# Sequence changes in an antibody Fv modelled against an Alistipes helix-turn-helix protein

The target was a DNA-binding helix-turn-helix protein from Alistipes, or possibly one domain of it.

Target sequence: MSVLTLRKRIIYDTHGANIYINICTTKIFIEKVKMTISYQEEIKFISNKIRELRKEKQMTVQELAYRCDMERSNMSRIESGRTNLTVKTMCIICNALNVNLRDIIR

Starting Fv: VH: QVQLVQSGAEVKKPGASVKVSCKASGYTFTDNIMHWVRQAPGQGLEWMGRINLIADIIRYAPRLQDRVTMTRDTSTSTVYMELSSLRSEDTAVYYCARDELRHHSDDYWGQGTTVTVSS VL: DVVMTQSPLSLPVTLGQPASISCKSSQSLLDSDGRNYLNWFQQRPGQSPRRLIYEASNRASGVPDRFSGSGSGTDFTLKISRVEAEDVGVYYCMQNLHDRWTFGQGTRLEIK

In silico complex, binder last:
Amino acid sequence: MSVLTLRKRIIYDTHGANIYINICTTKIFIEKVKMTISYQEEIKFISNKIRELRKEKQMTVQELAYRCDMERSNMSRIESGRTNLTVKTMCIICNALNVNLRDIIR
Amino acid sequence: QVQLVQSGAEVKKPGASVKVSCKASGYTFTDNIMHWVRQAPGQGLEWMGRINLIADIIRYAPRLQDRVTMTRDTSTSTVYMELSSLRSEDTAVYYCARDELRHHSDDYWGQGTTVTVSS
Amino acid sequence: DVVMTQSPLSLPVTLGQPASISCKSSQSLLDSDGRNYLNWFQQRPGQSPRRLIYEASNRASGVPDRFSGSGSGTDFTLKISRVEAEDVGVYYCMQNLHDRWTFGQGTRLEIK
Repeated sequence: MSVLTLRKRIIYDTHGANIYINICTTKIFIEKVKMTISYQEEIKFISNKIRELRKEKQMTVQELAYRCDMERSNMSRIESGRTNLTVKTMCIICNALNVNLRDIIR
Repeated sequence: QVQLVQSGAEVKKPGASVKVSCKASGYTFTDNIMHWVRQAPGQGLEWMGRINLIADIIRYAPRLQDRVTMTRDTSTSTVYMELSSLRSEDTAVYYCARDELRHHSDDYWGQGTTVTVSS
Repeated sequence: DVVMTQSPLSLPVTLGQPASISCKSSQSLLDSDGRNYLNWFQQRPGQSPRRLIYEASNRASGVPDRFSGSGSGTDFTLKISRVEAEDVGVYYCMQNLHDRWTFGQGTRLEIK
């Protein structure tokens, strides 16, 4: 009795998703693996980038909050990764820092 | 030098609207916040709202938010405050004031615009 | 809303004597940066308001040293060491820490 060898090969569909193809000697299986983005990790990344860019431009937390029309406590929560950001809020912050939205997104 | 020059005095009837202008010079217009404050005869100062020219965000005092509109024209370095459905209690001097929070040392106020609402 | 309460509302003073105006805030104006976001304004008759004091105790440019501010948190004081005739007017405290500017009711200073 022969042992079936299962091989995996990665290909990409037209949307960039990973598709695993399991090849067995008697049958081919296609198993699509869903790419998952962790919003918790993206919030942390964005928050760290905002803080880094602010410091690079020698702004205090209060100066950035002023330029964003928000209270200092709100900016502090944003930079610490303790709050979710809307796209609108990200745009306001980027304009206040004079950077592009892509400079804070992964 | 910083200068805020407001439009001239206005006399209006109840129910009309008024639009006051405030022309800025001597600083980067779009890198600041402009406040509007009014003062009825013999009364104290009442904050009406602000336009944050950096963030392009406008906030109004809740008591006035249904009747006040603030706008700007970057090409002329001018902010506007429009108050609609005027009442006699809207008779006041209206001031624009620049907020310079970064240094916390200097504000500059316009000369004031007298708006009189009378039947 | 932050409520700013001044006392007295009317302050008659003899020329050359000291004057003192109190301002109390319904919320602390001391931020985590160690600064008090309390301002004092002077409005002379027929003029626009003029900032005298920022951050509770710092004199604005061109303000005479007879004006001084003190206090922290919720209790603040403006002092004039020797009142001069040009000091006649209305004095306002104002907070700029929380969202909007809010003013005290004003203290009318006059020479008796």

The site comprised target residues K57 to E63, Y66 to D69, R72, I92, N95 and A96. These were helical except for Q58, M59, T60 and D69, which lay in loops. Numbering is sequential along each chain, with binder residues marked VH or VL. All structures and binding outcomes were predictions, with no measurements behind them. Each mutant was made from, and compared with, the best design so far, termed the incumbent.

## Mutant 1

In this model, VH D31K + R59N appeared to leave the Fv worse at binding. The changes reversed a charge in CDR-H1 and removed one in CDR-H2. Neither the starting Fv nor the mutant could be placed reliably on the target, so contacts offered no explanation.

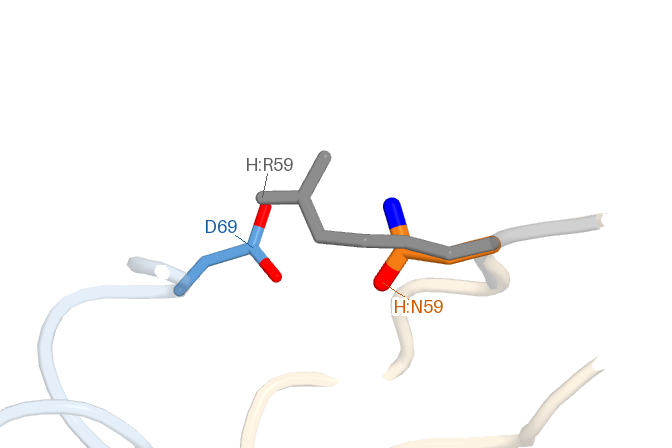
VH R59N near target D69, with the old binder overlaid on the new pose (old side chain gray, new side chain orange, target residues blue). Only one of the repeated predictions is pictured each time, with dashes for its possible hydrogen bonds; the discussion ignores those that don't recur across predictions.

## Mutant 2

Swapping in VH R50L + N52A + L101V + VL D33K gave a weaker predicted binder. CDR-H2 lost two polar side chains, a CDR-H3 residue shrank and a CDR-L1 charge was reversed. The pose remained uncertain, and no single change could be blamed.

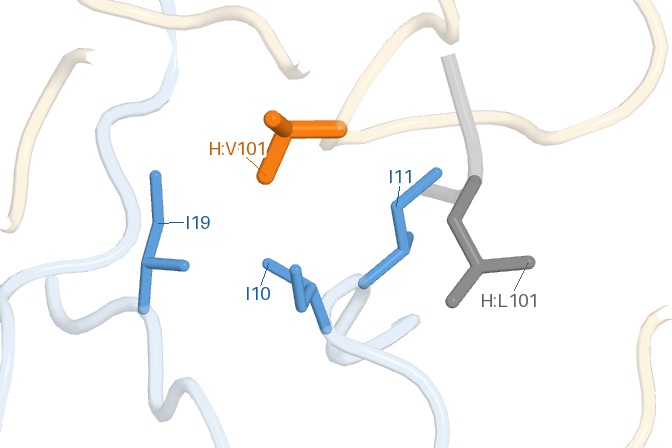
VH L101V with target I10, I11 and I19, the old binder overlaid on the new pose.

## Mutant 3

In our computational screen, VH N52T + VL H98Y was predicted to weaken binding. It put a branched hydroxyl side chain in CDR-H2 and a larger ring in CDR-L3, but no dependable pose showed what either touched.

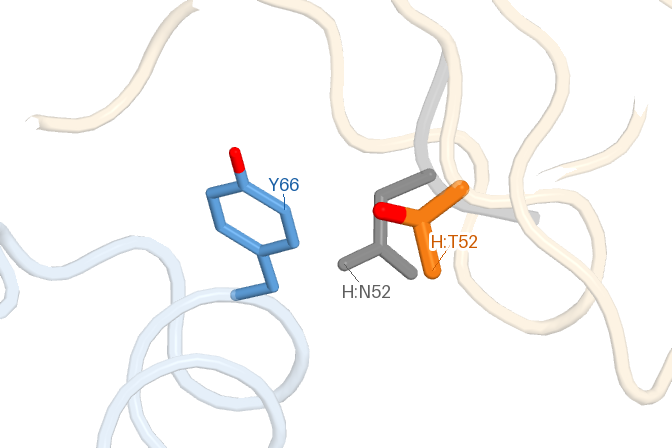
VH N52T near target Y66, the old binder overlaid on the new pose.

## Mutant 4

Given VH D99N, the mutant was expected to fall short of the incumbent in binding. Asparagine keeps the shape of aspartate without its charge, suggesting that the carboxylate mattered at this CDR-H3 position, although the binding geometry was unresolved.

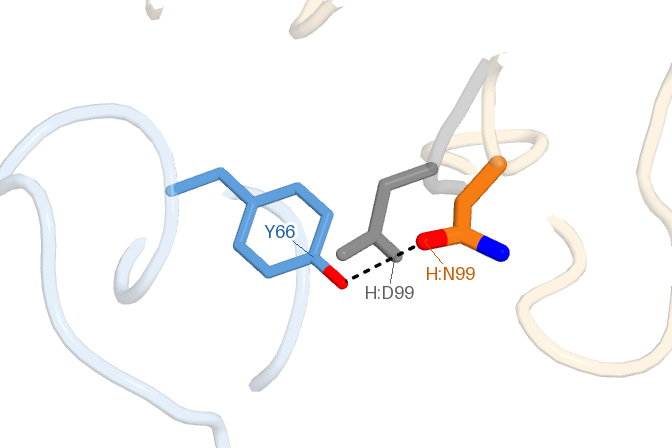
VH D99N near target Y66, the old binder overlaid on the new pose.

## Mutant 5

With VH H104Q + VL S32G, predicted affinity was raised, and the mutant became the incumbent. The Fv now adopted a well-defined pose, yet neither new residue, in CDR-H3 and CDR-L1 respectively, touched the target consistently. An indirect effect on loop shape was plausible but could not be assigned to either change.

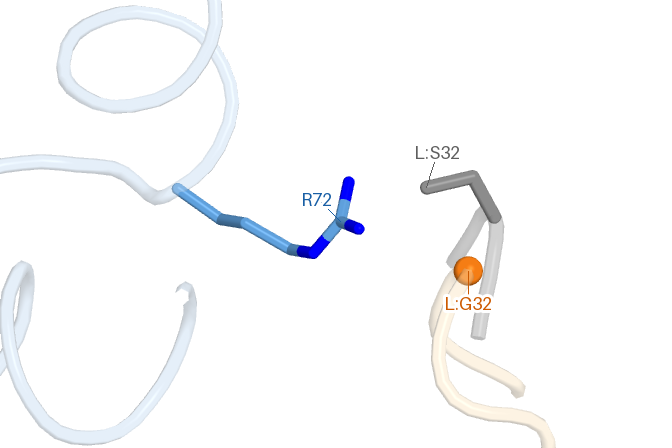
VL S32G near target R72.

## Mutant 6

In the model, VH L101W appeared to improve binding, and it was carried forward. Leucine at this CDR-H3 position had rested against target Y66, whereas tryptophan covered both Y66 and E63. Its broad ring probably fitted the helix surface better.

The pose also shifted. The VH D99 backbone and VL R35 gained hydrogen bonds to target Y66 and Q62, respectively, while VH I54 left target A96 and CDR-H2 lost two bonds to the target backbone.

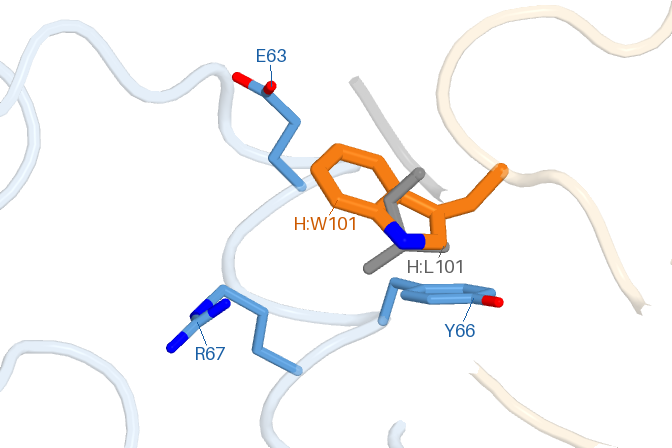
VH L101W with target E63, Y66 and R67.

## Mutant 7

Introducing VH I33M + R50Y produced a much weaker predicted binder, with no reliable pose. VH I33 in CDR-H1 had lain against target Y66 and bonded to it through the backbone, while VH R50 in CDR-H2 had formed a salt bridge with target D69. Tyrosine cannot supply that charge, a likely cost, though the methionine may also have contributed.

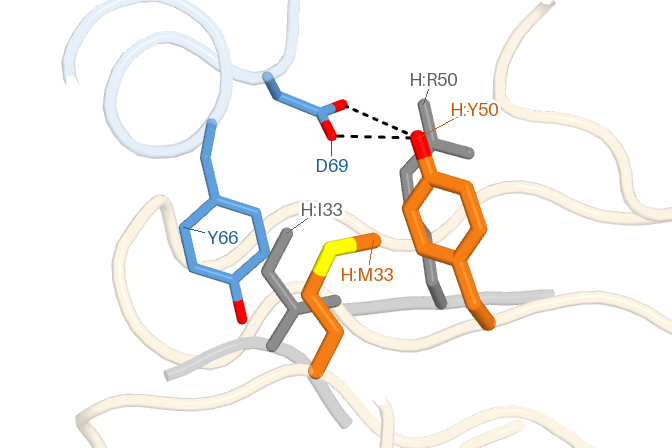
VH I33M + R50Y with target Y66 and D69.

## Mutant 8

The screen predicted that VH I33T + R50Y + I54L + VL D33S would greatly weaken binding. The changes removed the charges that paired VH R50 with target D69 and VL D33 with target R72. They also reshaped two side chains that had pressed against target Y66. The Fv could no longer be placed with confidence, and the individual effects were inseparable.

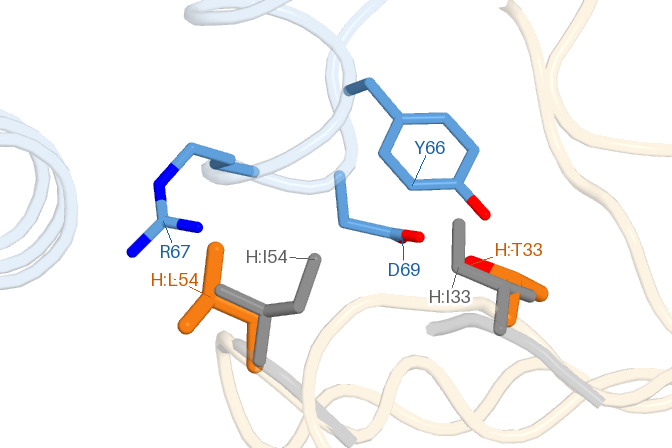
VH I54L + I33T with target Y66, R67 and D69, the mutant overlaid on the earlier pose.

## Mutant 9

With VH N52Q + I54E + I57H + D99Y, binding was expected to fall far below that of the incumbent. VH N52 had hydrogen-bonded to target D69 and the Y66 backbone. VH I54 had contacted target Y66 and R67, VH I57 target D69, and VH D99 target Y66. The pose became uncertain, perhaps because longer or bulkier side chains crowded this patch.

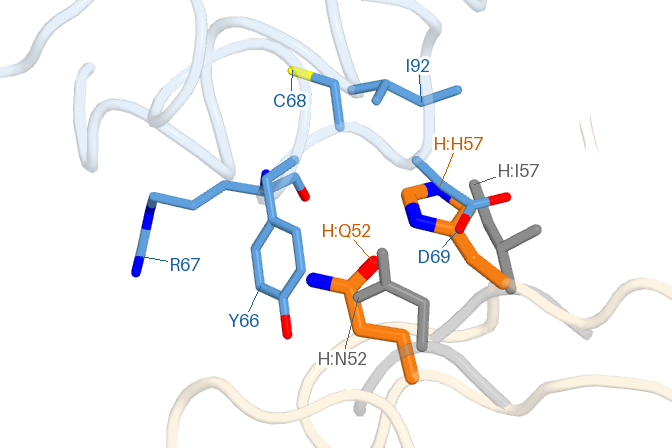
VH N52Q + I57H with target Y66, R67, C68, D69 and I92, the mutant overlaid on the earlier pose.

## Mutant 10

For VL R35K, predicted affinity was neither appreciably raised nor lowered, and the incumbent was retained. The CDR-L1 arginine had hydrogen-bonded to target Q62, whereas lysine found no lasting partner. That bond apparently contributed little in this background.

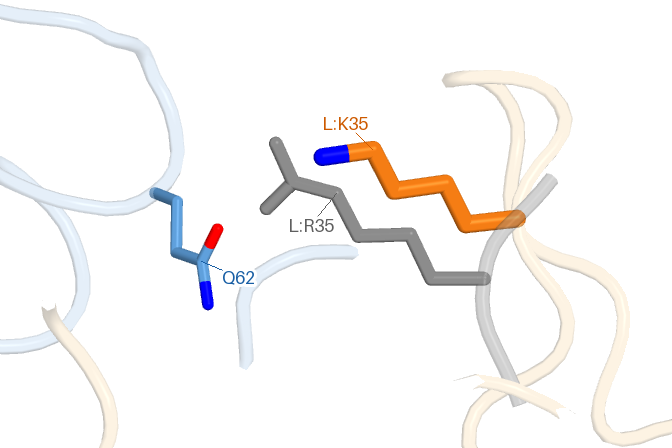
VL R35K near target Q62.

## Mutant 11

As modelled, VH R59K + Q104H left the Fv better at binding, and this mutant became the incumbent. VH R59 had formed a salt bridge with target D69, which lysine only grazed. Neither residue at VH 104 engaged the target steadily, so the contacts did not explain the gain.

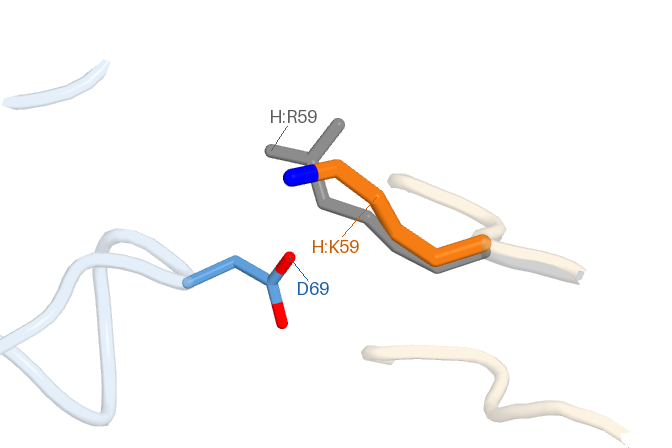
VH R59K near target D69.

## Mutant 12

Swapping in VH I57T + E100D + W101L + VL G32I yielded a far weaker predicted binder. VH T57 gained a hydrogen bond to target D69 but lost the isoleucine's contact with target I92. VH D100 lost a marginal contact with target Y66, and VH L101 no longer reached target E63. VL I32 met target S76 and R77.

The Fv shifted, forming a salt bridge from VH K59 to target E71 but breaking one from VH D31 to target R67. Loss of the tryptophan was one plausible cause among several.

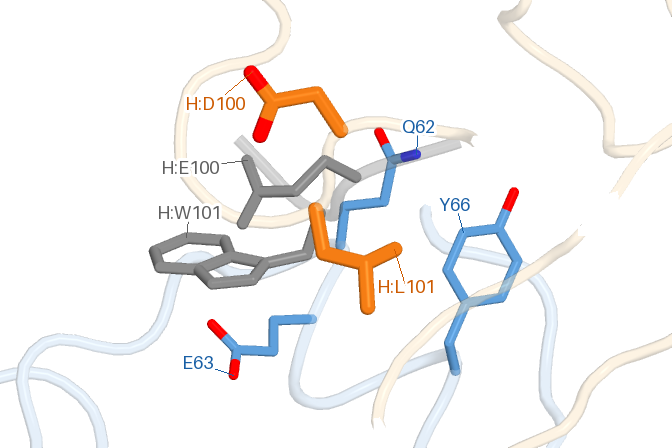
VH W101L + E100D with target Q62, E63 and Y66, the old binder overlaid on the new pose.

## Mutant 13

VH W101L alone was predicted to weaken binding sharply. Leucine still touched target E63 and Y66, but VH I33 and VL R35 lost their hydrogen bonds to target Y66 and Q62, respectively, and VH I54 exchanged target Y66 for A96. The larger ring probably both buried more surface and steadied neighbouring contacts.

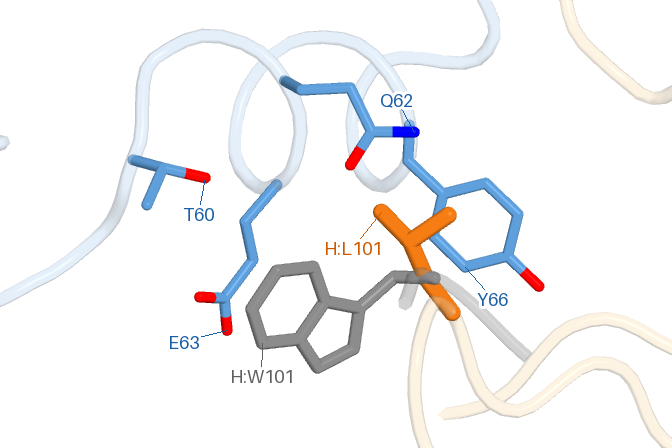
VH W101L with target T60, Q62, E63 and Y66.

## Mutant 14

Given VH A55L + E100K + VL E55D + D99N, the mutant was expected to bind far less well than the incumbent. VH A55 in CDR-H2 had sat against target C68, while the bulkier leucine met target N95 instead. In CDR-L3, the backbone hydrogen bond from VL D99 to target E71 gave way to simple packing. VH 100 still only brushed target Y66, and VL 55 stayed out of steady contact. Added bulk or altered charge could have been responsible.

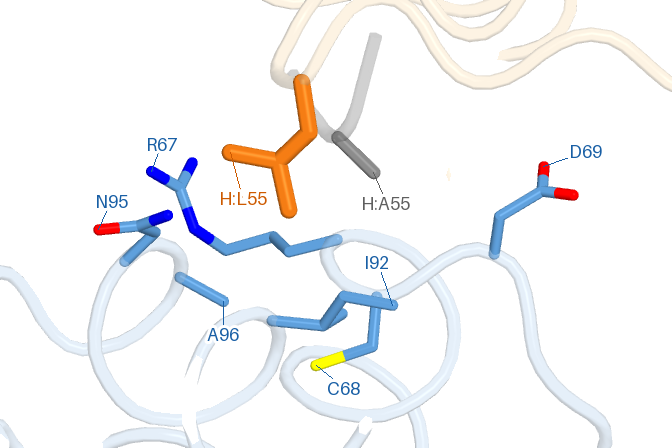
VH A55L with target R67, C68, D69, I92, N95 and A96.

## Mutant 15

With VH K59R + H104Q + D106L + VL N96S, computed affinity rose, and all four changes were kept. Where lysine had grazed target D69, VH R59 formed a salt bridge and a hydrogen bond to its backbone. Unlike the histidine, VH Q104 bonded to target Q62 and lay against Y66. In the shifted pose, the VH H35 and D99 side chains bonded to target Y66, replacing two bonds from the VH backbone.

VH L106 and VL S96 made no persistent target contact, yet they were the only differences from mutant 6. One or both may therefore have helped indirectly, by positioning the loops.

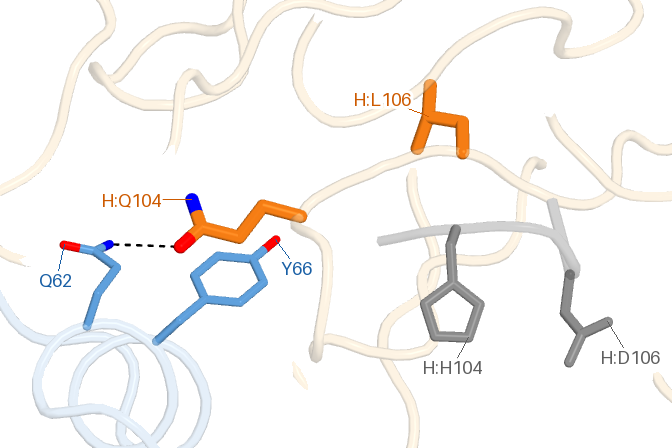
VH H104Q + D106L with target Q62 and Y66, the old binder overlaid on the new pose.

## Mutant 16

In this model, VL D31F + R35F appeared to impair binding. VL F31 kept the contact with target Q62 and added R72, but VL F35 lost the arginine's salt bridge to target E63. The bond from VH H35 to target Y66 also disappeared. Aromatic rings in CDR-L1 seemed a poor exchange for charged groups at this polar surface.

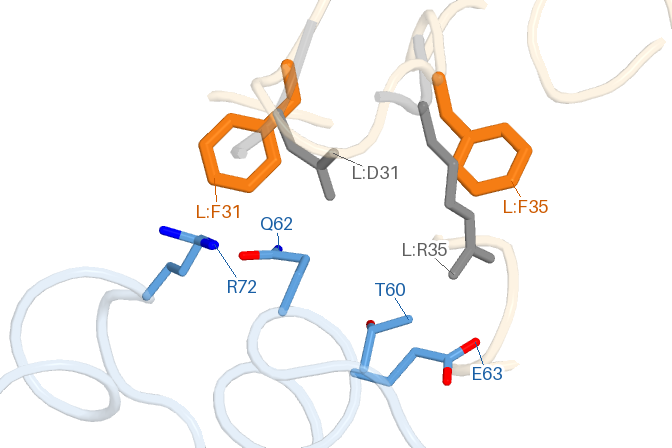
VL D31F + R35F with target T60, Q62, E63 and R72.

## Mutant 17

Introducing VH R59K + W101I + VL G32D + R35N gave a weaker predicted binder. VH K59 kept the salt bridge to target D69 but not the backbone bond. VH I101 retained target Y66 and R67 while losing M59 and E63, and VL N35 also lost hold of target E63. A new salt bridge from VL D32 to target R72 apparently did not compensate.

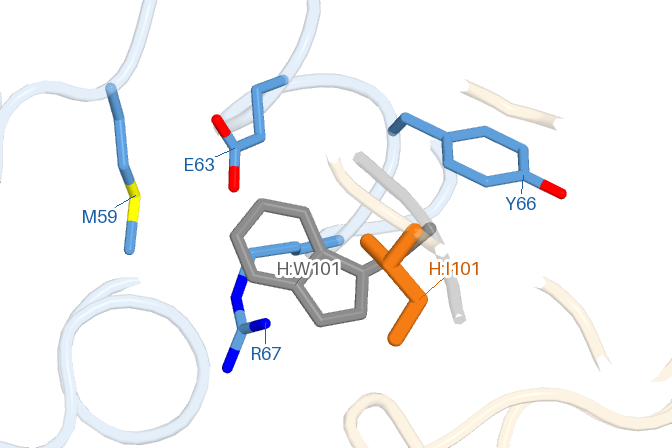
VH W101I with target M59, E63, Y66 and R67.

## Final design and target preferences

Mutant 15 was the best overall and was predicted to bind far better than the starting Fv, with a confidently modelled interface. It differed from the start by VH L101W + H104Q + D106L + VL S32G + N96S.

Final Fv: VH: QVQLVQSGAEVKKPGASVKVSCKASGYTFTDNIMHWVRQAPGQGLEWMGRINLIADIIRYAPRLQDRVTMTRDTSTSTVYMELSSLRSEDTAVYYCARDEWRHQSLDYWGQGTTVTVSS VL: DVVMTQSPLSLPVTLGQPASISCKSSQSLLDGDGRNYLNWFQQRPGQSPRRLIYEASNRASGVPDRFSGSGSGTDFTLKISRVEAEDVGVYYCMQSLHDRWTFGQGTRLEIK

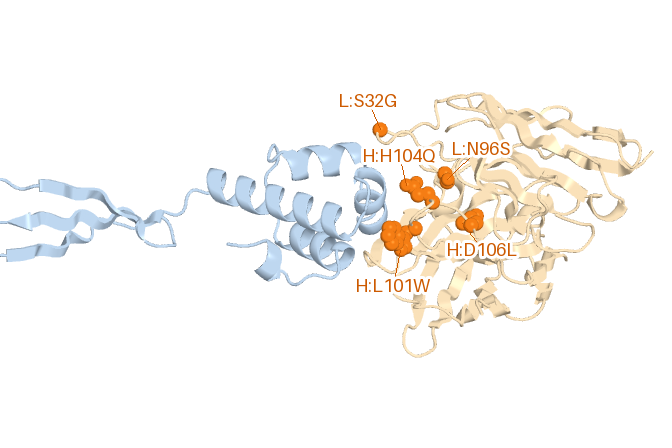
The final complex, with the target pale blue, the binder pale orange and side chains differing from the start as orange spheres.

The predictions favored a binder that enclosed target Y66 and paired with the charges around it. The clearest preference was for a large aromatic side chain at VH 101, where tryptophan spanned target M59, E63, Y66 and R67. Target Y66 also received packing from VH I33, VH Q104 and VL W101, and hydrogen bonds from VH H35 and D99. At VH 99, aspartate was preferred to asparagine.

Support for the surrounding positions came mostly from contacts and combined changes. Target D69 was met by basic or hydrogen-bonding side chains at VH R50, N52 and R59, although lysine at VH 59 also featured in an improved mutant. Nonpolar VH I54, A55 and I57 packed alongside. Acidic VH D31 and VL D33 paired with target R67 and R72, respectively, and basic VH R102 and VL R35 with target E63.

The predictions argued most directly against smaller aliphatic residues at VH 101. More tentatively, they favored keeping the charges at VH 50 and VL 33, avoiding neutral residues at VL 35, and adding no bulk at VH 52 or 55.